# Side-chain fit in a minibinder against QsdR

A surface built from alanines and other nonpolar side chains, but interrupted by arginines and aspartates, poses two chemical problems at once. A binder must cover the nonpolar patches closely, and it must accommodate charged groups that are costly to take out of water. The largely helical site studied here, on the actinomycete TetR-family protein QsdR, was such a surface.

Target sequence: MSATPADAYAAATRTYLAGQRLDMRQLAGELGVSRNTLYRWTGGRERLIQDVAWALSDAVIADIWSRTARRRGSSRLLEALRQYVVTIVESSALQSFVRNETQTALRLLTSRGPFQDRLVDRVRSLIDEEAARGDWRPRSDTGVLAYGIVRLIEGFVYNDATLQDDPAVDDALAVIRLLLT

Starting minibinder: DDDDLREIDAFIDQYPDDKKANVPDFSDDGDFGEDGANLAIASALANDPEIRSLFRKILMTFR

Folding the sequences together gives this model.
């Protein structure tokens, strides 16, 4: 059977999760397609990495959100964001990407662009969902809060190249708590 | 491991059942799009044991 665009995303996901550098020539060879076909399917290496990184982040967020449903209001949001931050800073796949391709990782994950926009929208959706439950409401515009939270996470996670500094994570969460209470 | 499967199920449940069954063939159409990419990766997480195993390591970091 011929390879499909879905096969390209599956293979890229495997490569990223294994902490390996994504090589588009090697990927095209493994799929039995030309590099031009792979580029047409994915939009290129950086867009493919962005899409994989986002899908995995979205999956992590969905898992965390499902597991925190017994909490309410700012307590749920804070616990979910805490678990998200801990999960991403301890991810060996993300550590490998940031360590091995630092400038690319910062550009794709922390600059204005598709990844940041999607993360802001996802965080905003969590805030809106929790406010709709009626026990808590945000003190300001949910878009502004979501953007601020994402920028704080970026600053504390990626500004410290170790991704292992527990005090930096706690400081980020302390500021986020003030924003949400 | 049932807890690991629940974690993947929560992600997959974000997508309507009819979309999960009908991942488009994009070989002819060009741009796969953001939603297409997410659906393809969700399908890989659901259906590829190696990918699920690798992703489970990330989910277990916190637990």
């Amino acid at each position: 059977m011929s390879a499909t665009p879905a096969d390209a995303y599956a293979a890229a996901t495997r490569t990223y999760l294994a902490g390996q550098r994504l090589d588009m020539r090697q990927l095209a060879g493994e799929l039995g397609v030309s590099r031009n076909t792979l580029y047409r399917w994915t939009g290129g290496r950086e867009r493919l990495i962005q899409d994989v990184a986002w899908a995995l982040s979205d999956a992590v967020i969905a898992d965390i959100w499902s597991r925190t449903a017994r909490r309410r209001g700012s307590s749920r949001l804070l616990e979910a964001l805490r678990q998200y931050v801990v999960t991403i800073v301890e991810s060996s796949a993300l550590q490998s990407f940031v360590r091995n391709e630092t400038q690319t990782a910062l550009r794709l994950l922390t600059s204005r662009g598709p990844f940041q926009d999607r993360l802001v929208d996802r965080v905003r959706s969590l805030i809106d969902e929790e406010a709709a439950r009626g026990d808590w409401r945000p003190r300001s515009d949910t878009g502004v809060l979501a953007y601020g939270i994402v920028r704080l996470i970026e600053g504390f996670v990626y500004n410290d190249a170790t991704l292992q500094d527990d005090p930096a994570v706690d400081d980020a969460l302390a500021v986020i708590r003030l924003l949400l209470t | 491991d049932d807890d690991d499967l629940r974690e993947i199920d929560a992600f997959i449940d974000q997508y309507p059942d009819d979309k999960k069954a009908n991942v488009p063939d994009f070989s002819d159409d060009g741009d796969f799009g953001e939603d297409g990419a997410n659906l393809a990766i969700a399908s890989a997480l659901a259906n590829d044991p190696e990918i699920r195993s690798l992703f489970r390591k990330i989910l277990m970091t916190f637990r």

The 63-residue binder had three helices, with a long loop between the first two. Each variant was compared with the template, meaning the best design up to that point, and edits always refer to binder residues. All structures and outcomes below were computed, and none rests on an affinity measurement.

## 1. Glycine and methionines in helices 1 and 2

Glu7Gly/Ala10Met/Ala37Met was predicted to bind worse. Binder Glu7 and Ala10 had only grazed the region around target Asp63, whereas Ala37 had rested against target Tyr9 and Asp51. The variant could not be placed reliably, so its contacts were unknown. Methionine may have crowded a close approach, or glycine may have weakened helix 1.

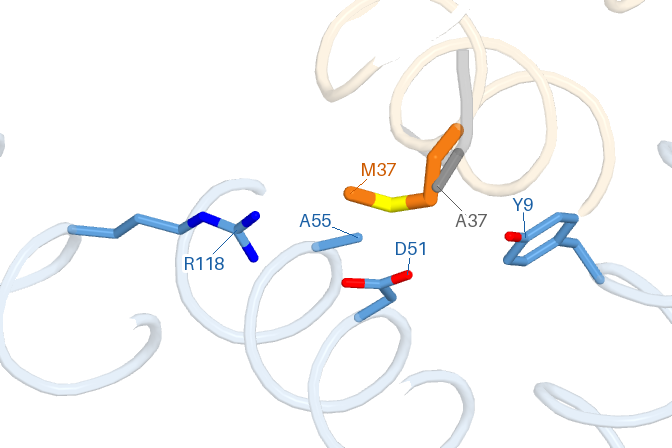
Ala37Met near target Tyr9, Asp51, Ala55 and Arg118, with the old side chain gray, the new one orange and target residues blue. These views use one predicted model apiece and draw its polar contacts as dashes; the text counts only contacts that most of the models share.

## 2. Nonpolar exchanges and a charge reversal

Phe11Ile/Glu50Arg/Phe55Met/Leu59Val gave a predicted loss, again without a trustworthy pose. Binder Phe11 had lain on target Asp58 and Ala59, while Phe55 and Leu59 together covered target Leu17, Leu56, Ala59, Val60 and Asp63. Binder Glu50 had formed a salt bridge with target Arg14. Reduced nonpolar coverage and repulsion between arginines were both plausible causes.

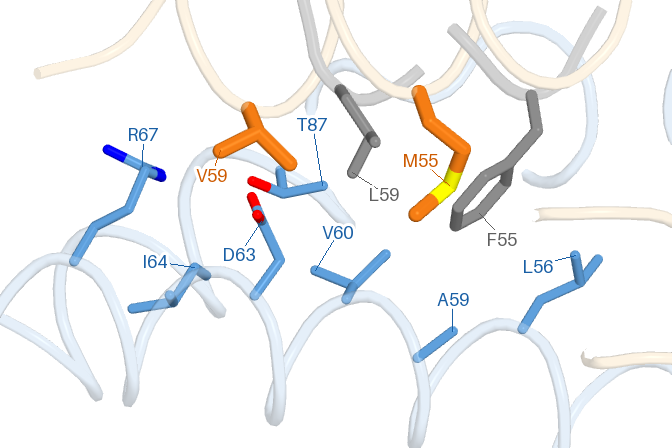
Phe55Met and Leu59Val beside target Leu56, Ala59, Val60 and Asp63.

## 3. A hydroxyl and an amide

Phe11Tyr/Ala44Asn was computed to be unfavorable. Both edits added polar groups at existing contacts, one over target Asp58 and Ala59 and the other against target Ala10. An alanine methyl offers no hydrogen bond to an incoming amide, which might have penalized Asn44, although the pose was too uncertain to tell. The starting design remained the template.

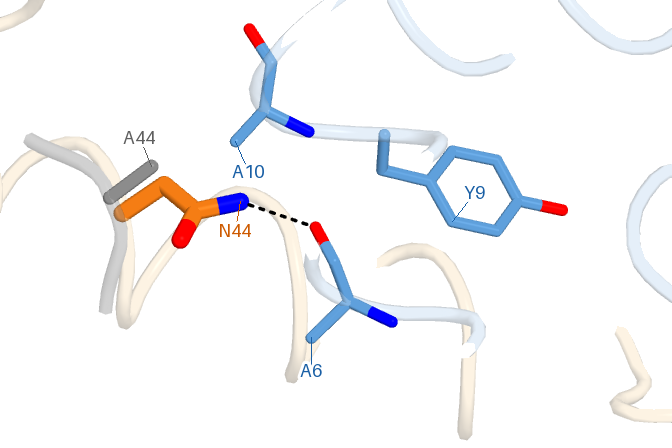
Ala44Asn with target Ala6, Tyr9 and Ala10.

## 4. One carbon fewer in helix 2

With Ile41Val, predicted affinity increased, and the variant became the template. The isoleucine had touched target Tyr9, Val52 and Ala55, of which valine retained only Ala55. Farther away, binder Phe62 gained contact with target Thr87. The gain belonged to this single edit, yet the local contacts did not explain it; the shorter side chain perhaps let the helices settle more comfortably.

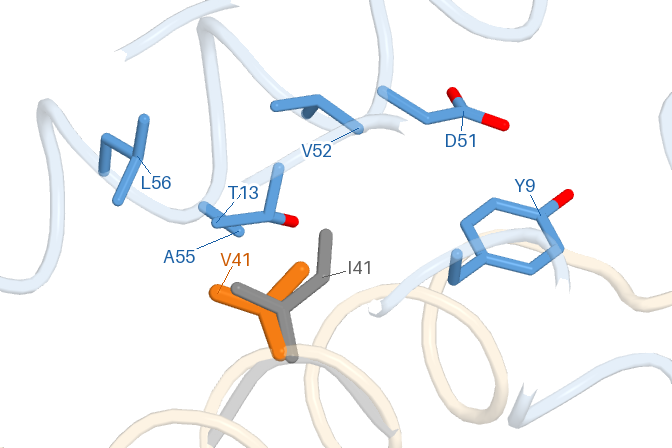
Ile41Val among target Tyr9, Val52, Ala55 and Leu56.

## 5. The loop and the end of helix 3

Asp28Lys/Phe62Leu was predicted to bind better and was carried forward. Binder position 28 had no stable target contact with either charge. Leu62 preserved the phenylalanine's contacts with target Gln83, Val86 and Thr87 and also reached Ile64, suggesting that a branched aliphatic group suited this patch. In the loop, binder Phe26 gained target Tyr9 while Phe32 left Pro5 and Tyr9. Neither edit was tested alone.

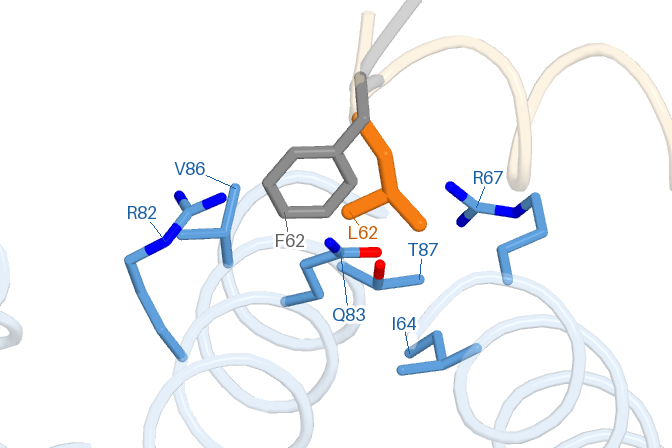
Phe62Leu beside target Ile64, Gln83, Val86 and Thr87.

## 6. A serine and three arginines

Asp25Ser/Glu34Arg/Ala40Arg/Leu62Arg produced a large predicted loss. Binder Arg62 formed a salt bridge with target Asp63, but gave up Val86 and Thr87 and approached the like-charged Arg67. Binder Arg34 lost the glutamate's hydrogen bond to target Trp54 and sat beside another positive residue, Arg118. Binder Arg40 added target Pro5 to its Ala6 and Tyr9 contacts, while Ser25 released Pro5 and other loop contacts disappeared. Repulsion and poorer packing probably outweighed the new ion pair.

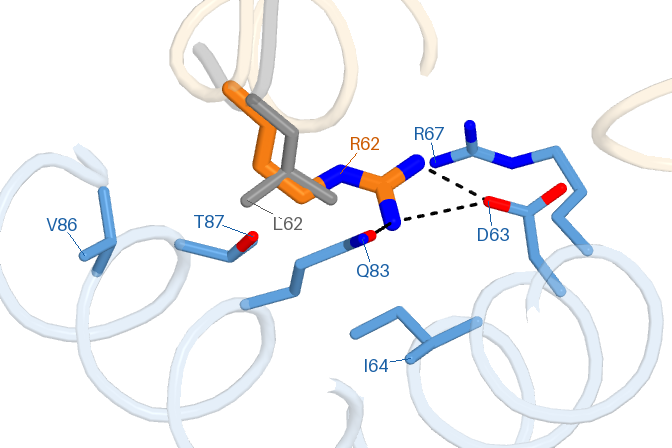
Leu62Arg with target Asp63, Ile64, Arg67, Val86 and Thr87.

## 7. Moving an acid and adding a ring

Predicted affinity decreased sharply with Ala10Glu/Glu50Ser/Ile51Phe. Binder Glu10 abandoned the alanine's contact with target Ala62, and Ser50 no longer reached target Arg14, removing a salt bridge. Binder Phe51 kept Arg14 but exchanged target Ala10 for Thr13, and the loop contacts rearranged. The ring may have fitted poorly, although the contacts lost at the other two positions could also account for the result.

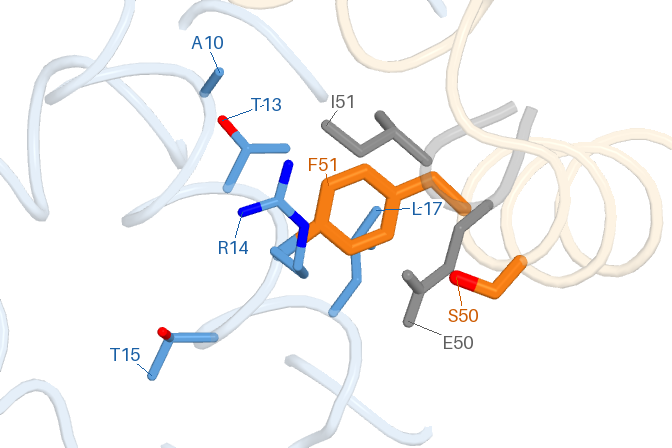
Ile51Phe and Glu50Ser near target Ala10, Thr13 and Arg14.

## 8. Two tryptophans and a threonine

Glu34Trp/Val41Trp/Ile58Thr was predicted to bind far worse. Binder Trp34 spread across target Gln50, Asp51, Trp54, Pro114 and Arg118 but lost the hydrogen bond to Trp54. Binder Trp41 extended beyond target Ala55 to Thr13, Leu56 and Ala59, while position 58 remained marginal. The binder shifted on the target, suggesting that the rings obtained their broader contacts by displacing it from a better position.

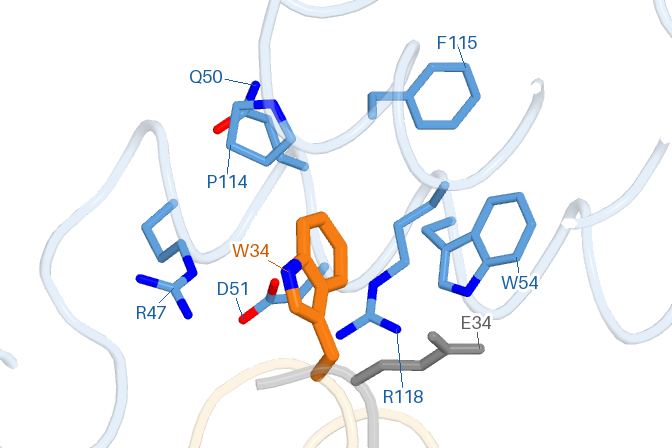
Glu34Trp against target Gln50, Asp51, Trp54, Pro114 and Arg118.

## 9. Longer side chains in helices 2 and 3

Ala40Leu/Val41Glu/Ile51Met was computed to be strongly unfavorable, and no dependable pose emerged. In the template, these positions had met target Ala6 and Tyr9, Ala55, and Ala10 and Arg14, respectively. Burying a carboxylate near target Ala55 and Asp51 would be expected to be costly, and leucine might have crowded Tyr9, but both explanations remained conjectural.

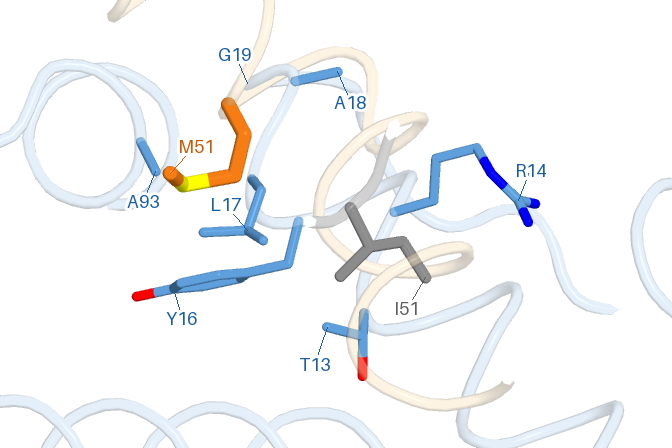
Ile51Met, with the variant overlaid on the template's pose, near target Thr13, Arg14 and Leu17.

## 10. Paired leucines in the loop

Asp31Leu/Phe32Leu led to a predicted loss. In this template, binder Phe32 had lain along target Arg40, Trp41, Thr42 and Gly43, with its backbone hydrogen-bonded to Arg47. Leu32 exchanged all of this for target Tyr9. Binder Leu31 reached Thr42 and Gly43, where the aspartate had made no lasting contact, but this apparently did not compensate. The template stayed that of variant 5.

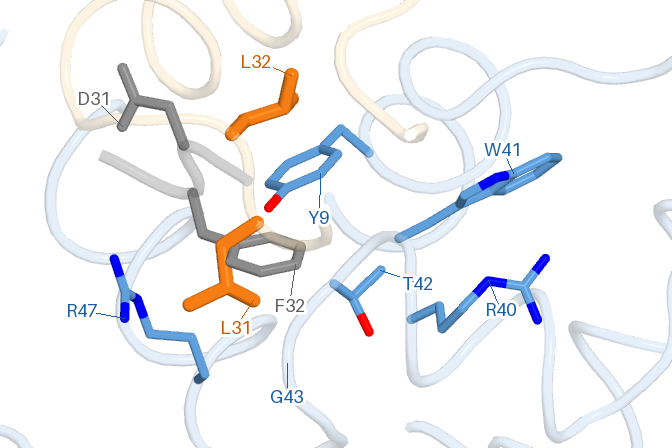
Asp31Leu and Phe32Leu near target Tyr9, Arg40, Trp41, Thr42, Gly43 and Arg47.

## 11. A proline and two glutamines

Ser27Pro/Asn38Gln/Leu54Gln brought a large predicted gain and became the template. The edited positions offered little explanation. Binder Pro27 lost the serine's contact with target Trp41, Gln38 only brushed target Ala55 and Asp58 where asparagine had packed and hydrogen-bonded, and Gln54 kept target Leu17.

The binder shifted, however, bringing its Phe11 onto target Ala62 and Asp63 and letting its Tyr15 hydrogen-bond to target Asp58. The benefit may have come from this reseating of helix 1, possibly helped by proline restricting the loop.

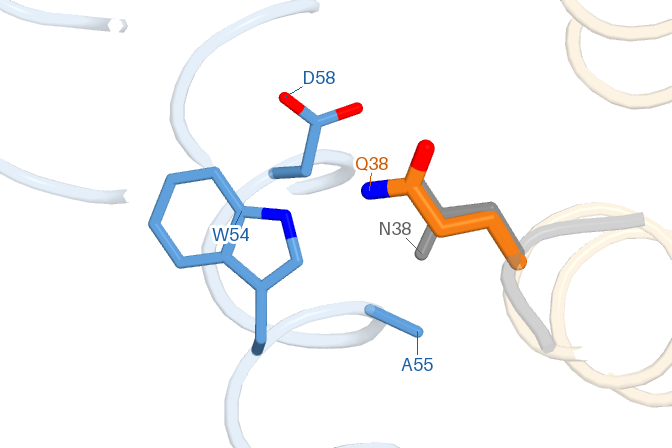
Asn38Gln beside target Trp54, Ala55 and Asp58.

## 12. Relocating a phenylalanine and adding a proline

Phe11Ile/Glu50Pro/Leu59Phe decreased predicted affinity substantially. Binder Ile11 lost the ring's contacts with target Ala59, Ala62 and Asp63, and Pro50 lost the salt bridge to target Arg14. Binder Phe59 kept target Val60 but traded Asp63 for Thr87. The pose moved, and binder Tyr15 lost its hydrogen bonds to target Asp58 and the Ala59 backbone. New contacts with target Leu17 and Leu56 seemingly could not offset the loosening of helix 1.

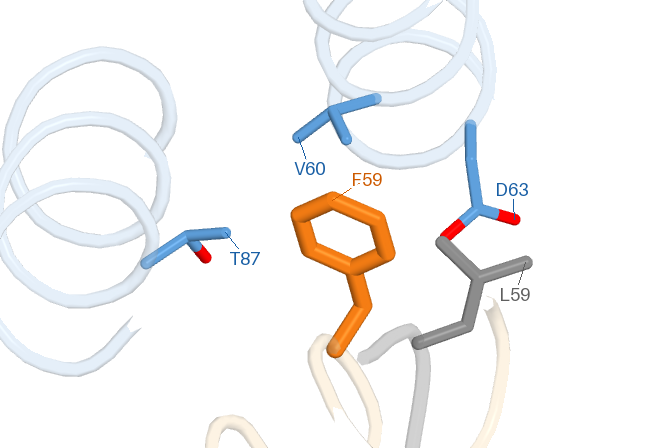
Leu59Phe with target Val60, Asp63 and Thr87.

## 13. The loop leucines with two helical edits

Asp31Leu/Phe32Leu/Ser43Gln/Ile51Val was computed to be favorable and was adopted. Binder Phe32 had by now returned to target Pro5 and Tyr9, and Leu32 preserved both contacts while Leu31 added target Thr42. Binder Asp29 gained a salt bridge to target Arg40 and a hydrogen bond to Trp41, and binder Val41 reached target Tyr9.

Binder Gln43 stayed clear of the target. Val51 retained target Thr13 and Arg14 but released Ala10, and the neighboring Glu50 lost its salt bridge. The contrast with variant 10 could reflect either the loop's different starting position or the two accompanying edits.

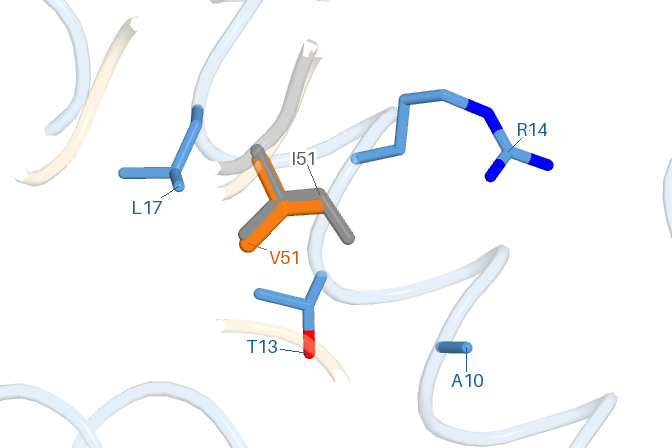
Ile51Val near target Ala10, Thr13, Arg14 and Leu17.

## 14. Truncating an arginine in helix 1

Arg6Ala left predicted affinity essentially unchanged, and the template was kept. Neither side chain engaged the target consistently. The salt bridge between binder Glu50 and target Arg14 reappeared without evident benefit, suggesting that this pair was not decisive by itself.

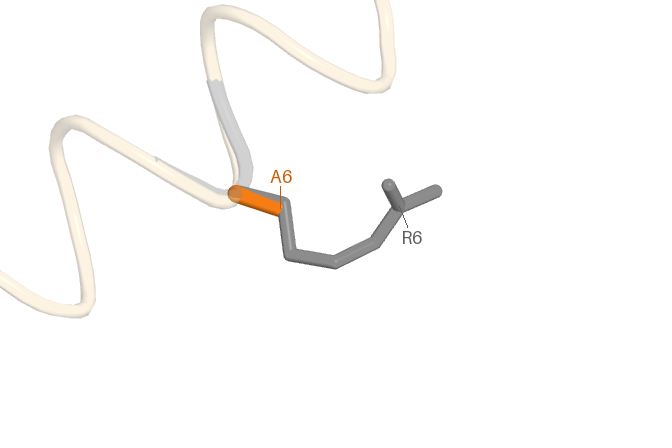
Arg6Ala, with no target residue near enough to be drawn.

## 15. Two charged positions flanking helix 3

Asp48Thr/Arg63Lys was predicted to bind worse and was not retained. Binder Thr48 only skimmed target Arg14, with which the aspartate had formed a salt bridge. Binder Lys63 lost the bridge to target Asp63 while remaining near the like-charged Arg67. The pairing of binder Asp29 with target Arg40 also disappeared. These electrostatic losses offered a likely explanation, though the two edits could not be separated.

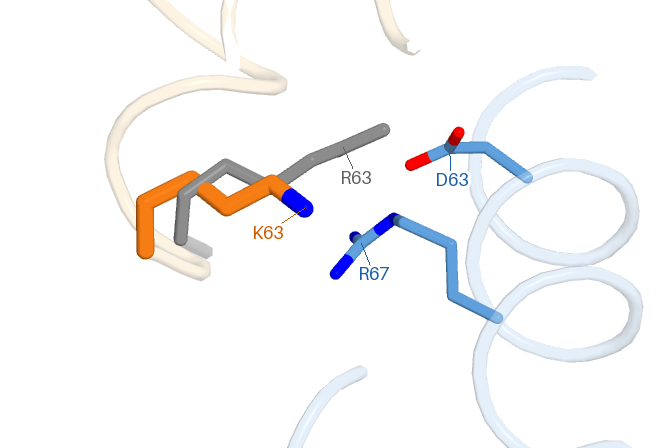
Arg63Lys beside target Asp63 and Arg67.

## What the predictions favored

Variant 13 was the best design, combining the edits of variants 4, 5, 11 and 13. It was predicted to bind far better than the start, with a confidently modelled interface.

Final minibinder: DDDDLREIDAFIDQYPDDKKANVPDFPKDGLLGEDGAQLAVAQALANDPEVRSQFRKILMTLR

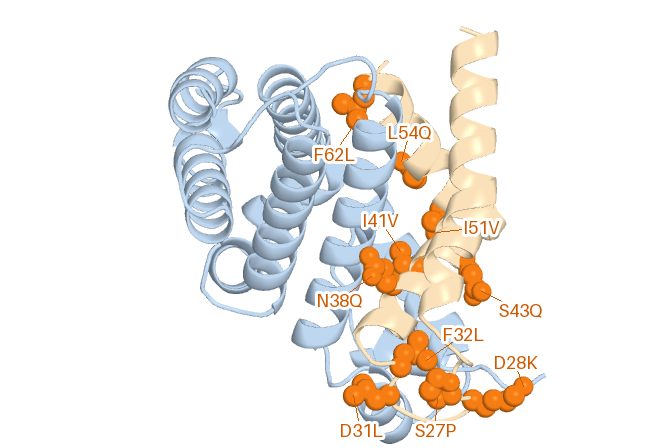
The final complex, with the target pale blue, the binder pale orange and side chains that differ from the start as orange spheres.

The predictions favored compact nonpolar side chains where the helices met. Binder Ala37, Ala40, Val41 and Ala44 lay along the target surface formed by Ala6, Tyr9, Ala10, Val52 and Ala55, and binder Val51 met target Thr13 and Arg14. Of these preferences, only valine over isoleucine at position 41 was isolated. Larger nonpolar groups suited the remaining patches: binder Phe11 and Phe55 around target Ala59, Val60, Ala62 and Asp63, Leu62 against target Ile64, Gln83 and Val86, and, depending on context, loop leucines beside target Pro5, Tyr9 and Thr42.

Around this packing, the models favored matched polar partners. Binder acids at positions 29, 34 and 48 paired with target Arg40, Arg118 and Arg14, respectively. Binder Tyr15, Lys19 and Gln38 converged on target Asp58, and binder Arg63 paired with target Asp63.

The changes to avoid, judged from combined edits, were extra bulk at the compact positions, charge at binder positions 41 or 62, and replacement of Phe11 or of the residues facing the target's charged groups. Broader contact alone was no guide to higher predicted affinity, which more often accompanied modest changes in side-chain size and shape.